Client: The target is a universal stress protein from Kiritimatiellales.

Target sequence: MKIITTIDFSTTAESILKNTAIYAKAFDAEVFLVHAEPESFNDDETERDLTPEAIRLKKNARALEKAGVNVTAHFLKGPACATIMEEALEIKADLIIIGAHGHGSHCKAPVGSTSGCVLLRSRIPVLVIPAEH

Starting minibinder sequence: LKIKFYIGPKVLLVSWQKDDEPGFHFKIPVDGKSIKLLKEIVEKFFEDKDKDEILKLVEKFEKKILK

The two are predicted to dock like this:
């Protein structure tokens, strides 16, 4: 079983990782931990690997590994929803795990724009993790 | 614990919520494989007191949709 987990390093990241570990262990699943960044024509490719987001992604992957999860980290470029959907098809994911909101939101709205887009477009099961309060 | 089912022609949305916290949402395609995954999630993660009631609802839905 293959799980794609999307993460944006907000305050919801901790809840997303916790639930990912729970589901991955329960199903003996391989996890693909994915972060998508918008692409820019002037981006320096070498600087992406040094960004705080790239460093945090590696730290989060190591945390899942320490929890006993088989995990691979993917730092991807492009529009968030489209990139997540493309990656899910590429790896043949069986489940998408995504947070309800990004960027440390305290909002109680049901879903953010990226999670809403994934929910509308996905042809595989999508589990939306609630924001922590 | 509150559990809600929203039934569409091609998808099932299951929401579960404890107290007044924002809830989990699980959207699945309406097919046997995806419903099996939902049943496994209920079996593995819900408390015994809630499992049987939830599984009965899932089975009732499955009979209605997949015949």
């Amino acid at each position: 079983m293959k799980i794609i987990t999307t993460i944006d390093f907000s305050t919801t990241a901790e809840s997303i990782l916790k639930n990912t570990a729970i589901y991955a262990k329960a199903f003996d699943a391989e996890v693909f931990l994915v972060h998508a960044e918008p692409e820019s024509f002037n981006d320096d490719e070498t600087e992406r690997d040094l960004t705080p987001e790239a460093i945090r992604l590696k730290k989060n992957a190591r945390a899942l590994e320490k929890a006993g999860v088989n995990v691979t980290a993917h730092f991807l470029k492009g529009p968030a929803c489209a990139t997540i959907m493309e990656e899910a098809l590429e790896i043949k994911a069986d489940l998408i795990i995504i947070g309800a909101h990004g960027h440390g939101s305290h909002c109680k709205a049901p879903v953010g724009s990226t999670s809403g887009c994934v929910l509308l477009r996905s042809r595989i099961p999508v589990l939306v993790i609630p924001a922590e309060h | 614990l509150k559990i809600k089912f929203y039934i569409g022609p091609k998808v099932l949305l299951v929401s579960w919520q404890k107290d007044d916290e924002p809830g989990f949402h699980f959207k699945i395609p309406v097919d046997g494989k995806s419903i099996k995954l939902l049943k496994e999630i209920v079996e593995k993660f819900f408390e015994d007191k809630d499992k049987d009631e939830i599984l009965k609802l899932v089975e009732k839905f499955e009979k209605k949709i997949l015949k």

Consultant: The structures, and whether each substitution helps or hurts binding, are computed predictions that no measurement has confirmed.

Client: The first trial is L to F at position 37, in the binder's first helix, where the leucine rests against the target's M1, F27 and P125. What happens?

Consultant: The predicted effect is strongly negative. The variant has no reliable placement on the target, so its contacts are unknown. The rigid ring may be hard to accommodate in this particular sequence. The starting design remains the baseline.

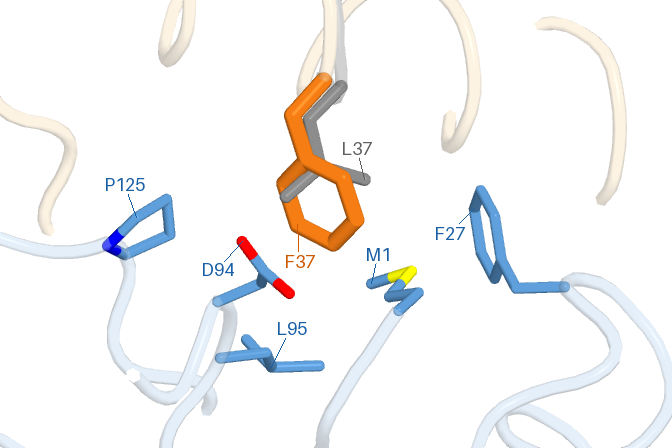
L to F at binder position 37, with the old side chain gray, the new one orange, and target residues M1, F27, D94, L95 and P125 blue. Here and below, any dashes link polar atoms that lie close in one sampled model; the discussion ignores those that don't recur across predictions.

Client: What about F to Y at position 24? That ring, in the binder's third strand, touches the target's N19, I129 and P130.

Consultant: Here the predicted effect is positive, and this becomes the baseline. Tyrosine keeps those contacts and adds a hydrogen bond to the target's N19. The site probably suits a ring that covers nonpolar surface while offering a polar tip to the asparagine.

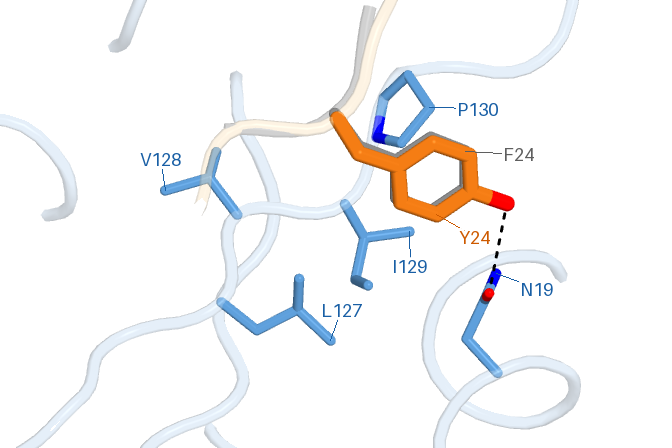
F to Y at binder position 24, with target residues N19, L127, V128, I129 and P130.

Client: Further along that strand comes K to Y at position 27. The lysine lies against the target's L119, hydrogen bonds to the backbone of L119 and S122, and pairs its own backbone with that of V126.

Consultant: That substitution has a negative predicted effect, so lysine stays. Tyrosine keeps the backbone pairing and touches the target's L119 and V128, but the hydrogen bonds to L119 and S122 disappear. The binder's S34 also replaces its I28 against the target's P125. In this baseline, the new packing apparently does not repay the losses.

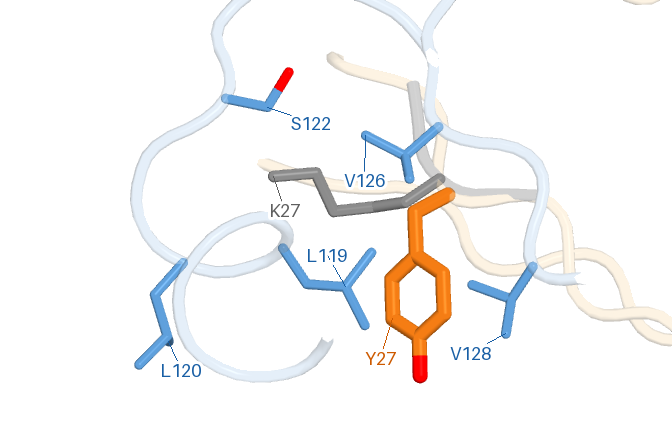
K to Y at binder position 27, with target residues L119, L120, S122, V126 and V128.

Client: In the binder's first helix, K33 forms a salt bridge with the target's D94. How does K to L at position 33 fare?

Consultant: Its predicted effect is strongly negative, and the baseline stands. No dependable bound structure emerges. Leucine cannot pair with aspartate's charge, which may contribute, though that alone need not explain so large a drop.

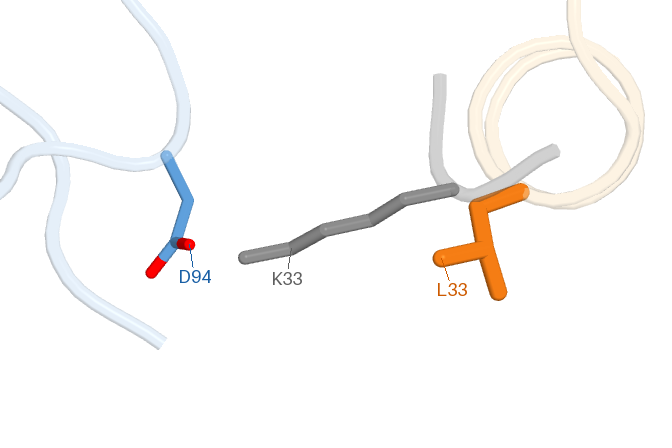
K to L at binder position 33, with target residue D94.

Client: And L to D at position 37, replacing the leucine that meets the target's M1, F27 and P125?

Consultant: The predicted effect is strongly negative, so leucine is retained. The complex is too uncertain to describe, but those target neighbors are nonpolar, and burying a carboxylate among them would probably strip away its water without supplying a partner.

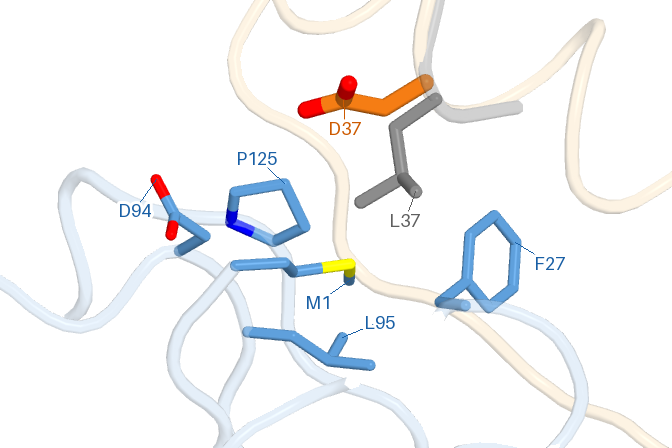
L to D at binder position 37, laid onto the earlier design's pose, with target residues M1, F27, D94, L95 and P125.

Client: Next is I to L at position 41, in the same helix. The isoleucine sits against the target's Y23 and F27.

Consultant: This has a strongly negative predicted effect and is dropped. There is no trustworthy arrangement from which to read contacts. The two side chains are equal in size but branch at different carbons, so the fit against those aromatic rings may depend on exact shape.

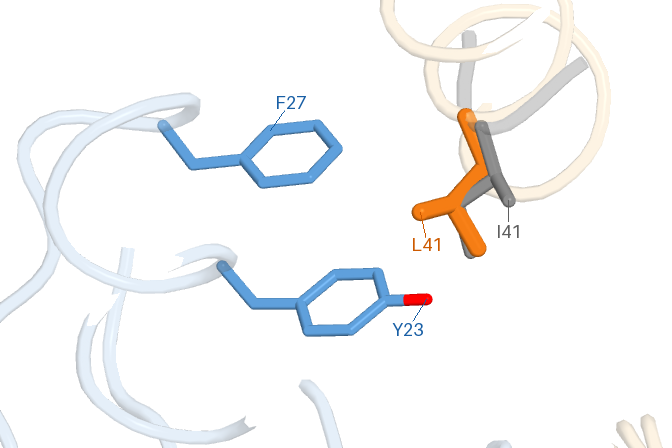
I to L at binder position 41, with target residues Y23 and F27.

Client: Back in the third strand, what does I to E at position 28 do? The isoleucine contacts the target's P125.

Consultant: The effect is predicted to be strongly negative, leaving the baseline unchanged. The binder cannot be placed with confidence. A charged glutamate is probably a poor partner for proline's nonpolar ring, and it also favors strands less than isoleucine does.

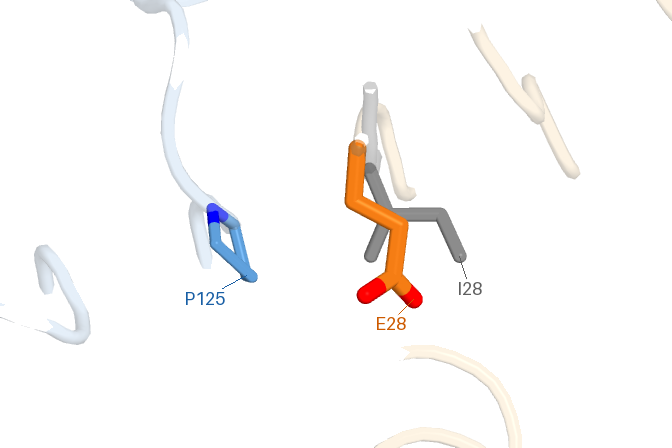
I to E at binder position 28, with target residue P125.

Client: Then there is F to L at position 26, where the binder's ring lies across the target's P125, V126 and L127.

Consultant: The predicted effect is positive, so L26 joins Y24 in the baseline. Leucine touches only the target's L127, and the contacts alone do not explain the gain. One possibility is that a smaller side chain lets the binder's third strand settle more comfortably beside the target's strand.

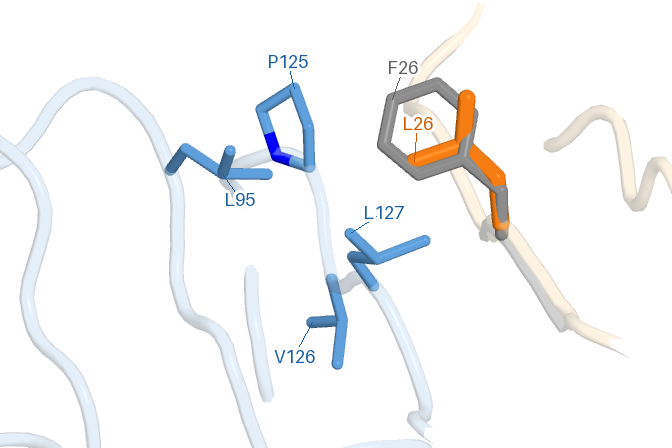
F to L at binder position 26, with target residues L95, P125, V126 and L127.

Client: How about F to V at position 45? This phenylalanine, in the binder's first helix, meets I22, Y23, A26 and F27 on a target helix.

Consultant: A positive effect is predicted, and V45 is carried forward. Valine reaches only the target's Y23, and the binder's K44 loses its hydrogen bond to the backbone of the target's A26. Those losses do not account for an improvement, though the bulky ring may be crowding the two helices in a way valine avoids.

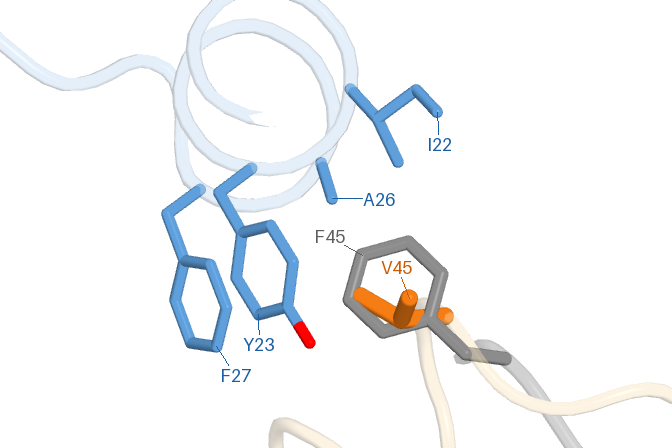
F to V at binder position 45, with target residues I22, Y23, A26 and F27.

Client: With that valine resting on the target's Y23, what follows from V to T at position 45?

Consultant: The predicted effect is negative, so valine remains. Threonine hydrogen bonds to the target's Y23 in place of the nonpolar contact. Meanwhile, the binder's Y24 loses its hydrogen bond to the target's N19, and the binder's K44 leaves the target's F27. Since threonine and valine are similar in shape, this position seems to prefer a nonpolar surface.

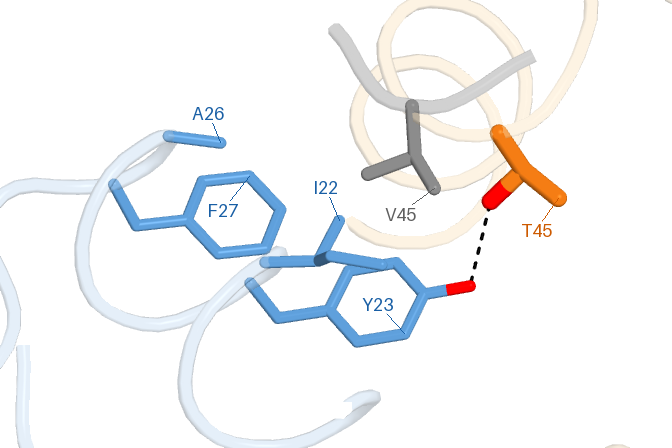
V to T at binder position 45, with target residues I22, Y23, A26 and F27.

Client: The next trial is P to Q at position 29, in the third strand. The proline nestles against the target's I124 and P125.

Consultant: It comes out about neutral in predicted effect, and the baseline keeps proline. Glutamine touches the target's R123 instead, while the binder's L37 loses contact with the target's M1. The exchange appears to be roughly even.

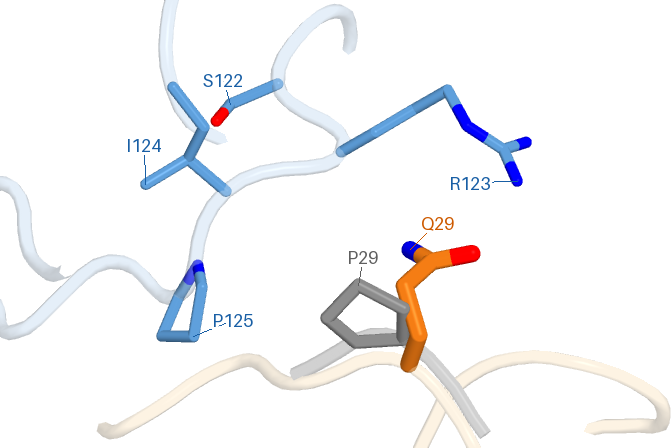
P to Q at binder position 29, with target residues S122, R123, I124 and P125.

Client: What of K to Y at position 27 on the present baseline? The lysine still touches the target's L119 and hydrogen bonds to the backbone at L119, S122 and V126.

Consultant: This time the predicted effect is neutral, and lysine is kept. Tyrosine again preserves the pairing with the target's V126 and lies against L119 and V128, giving up the other hydrogen bonds. The binder's S34 gains the target's P125, and the binder's H25 stops packing against the target's V128. Unlike before, the binder's I28 keeps its contact, which may help the trade break even.

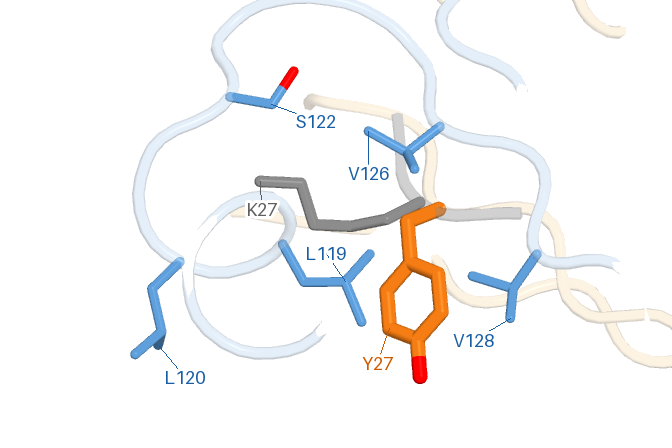
K to Y at binder position 27, with target residues L119, L120, S122, V126 and V128.

Client: And L to F at position 37 on this baseline, with the leucine still against the target's M1, F27 and P125?

Consultant: The predicted effect is essentially neutral, so leucine stays. Phenylalanine keeps those neighbors and also reaches the target's L95, while the salt bridge from the binder's K33 to the target's D94 is lost. The same substitution is strongly negative in the starting design. Perhaps the smaller residues now at binder positions 26 and 45 leave room for the ring, but no trial isolates the cause.

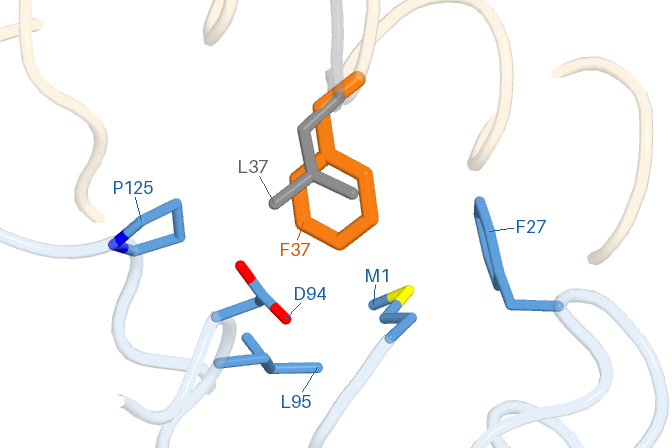
L to F at binder position 37, with target residues M1, F27, D94, L95 and P125.

Client: What happens with V to I at position 45, where valine's partner is the target's Y23?

Consultant: Little or no effect is predicted, and valine holds its place. Isoleucine also touches the target's Y23. The binder's K44 regains its hydrogen bond to the target's A26 backbone, and the binder's P22 meets the target's H133, without evident benefit. Either compact, branched, nonpolar side chain seems to serve.

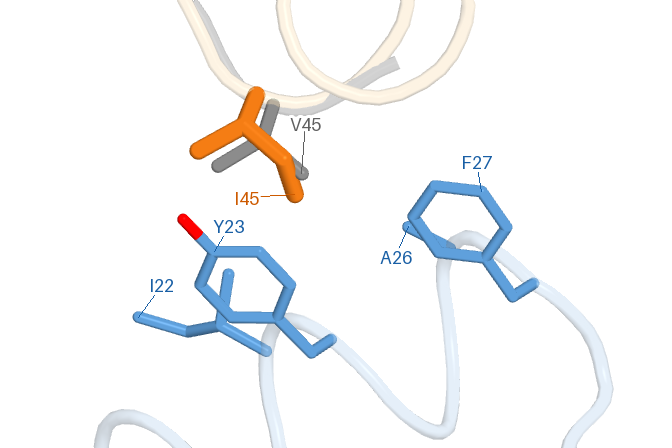
V to I at binder position 45, with target residues I22, Y23, A26 and F27.

Client: Now take H to I at position 25. This third-strand histidine leans on the target's V128, and their backbones share a hydrogen bond.

Consultant: The predicted effect is neutral, and histidine remains in the baseline. Isoleucine preserves both interactions. The position probably contributes mainly through its backbone, which either residue can supply.

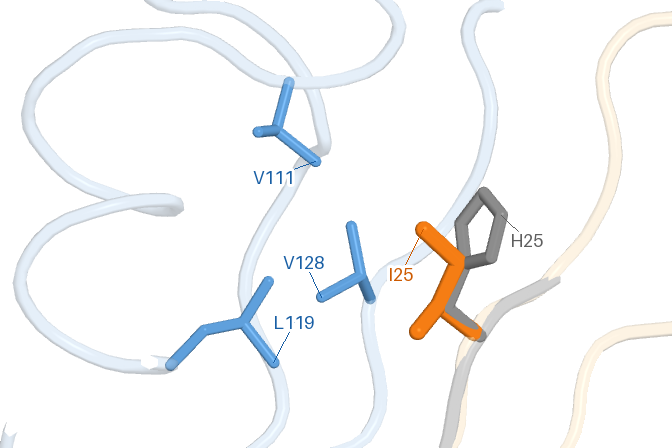
H to I at binder position 25, with target residues V111, L119 and V128.

Client: How does Y to K at position 24 turn out? The tyrosine hydrogen bonds to the target's N19 and lies against N19, I129 and P130.

Consultant: For that substitution the predicted effect is negative, so tyrosine stays. Lysine still hydrogen bonds to the target's N19 and touches P130, but no longer packs against N19 or I129. The binder's P22 picks up a contact with the target's P130. This suggests that the hydrogen bond is not enough without the ring's broad surface.

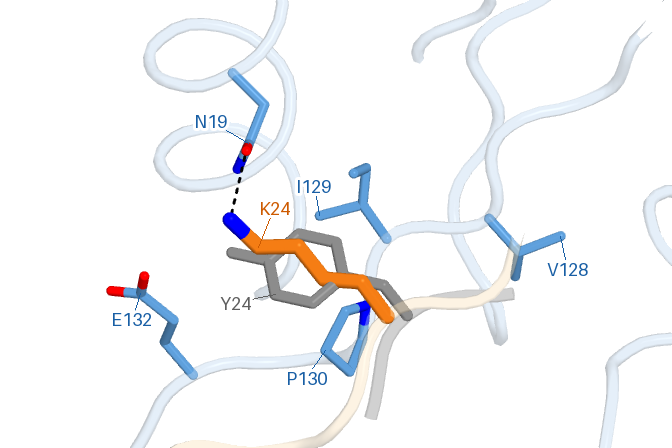
Y to K at binder position 24, with target residues N19, V128, I129, P130 and E132.

Client: Which design is best overall?

Consultant: It is the one combining F to Y at position 24, F to L at position 26 and F to V at position 45. Relative to the start, the predicted effect is strongly positive, and the interface is modelled with confidence.

Final sequence: LKIKFYIGPKVLLVSWQKDDEPGYHLKIPVDGKSIKLLKEIVEKVFEDKDKDEILKLVEKFEKKILK

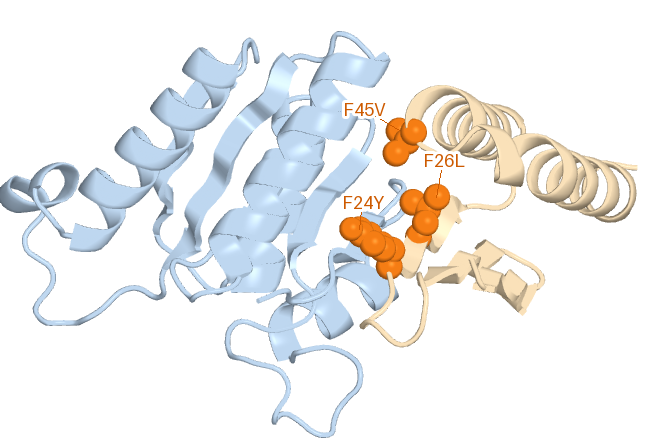
The whole final complex, with the target pale blue, the binder pale orange and the side chains that differ from the start as orange spheres.

Client: So what does this target want from a binder?

Consultant: The predictions favor a strand whose backbone, at binder positions 25 and 27, pairs with the target's V128 and V126. Along it, they favor tyrosine at 24 for both packing and a hydrogen bond, leucine over phenylalanine at 26, and nonpolar isoleucine at 28 against the target's P125. Lysine at 27 adds hydrogen bonds to the target's backbone, while 25 and 29 tolerate the alternatives tried.

On the binder's helix, they favor lysine at 33 near the target's D94, and a nonpolar face toward the target's Y23 and F27. That means leucine at 37, isoleucine at 41, and valine or isoleucine at 45.

They argue against acidic residues at binder positions 28 and 37, lysine at 24, leucine at 33 or 41, and threonine or phenylalanine at 45. Aromatic rings at 27 and 37 are neutral at best, and their predicted cost depends on the rest of the binder.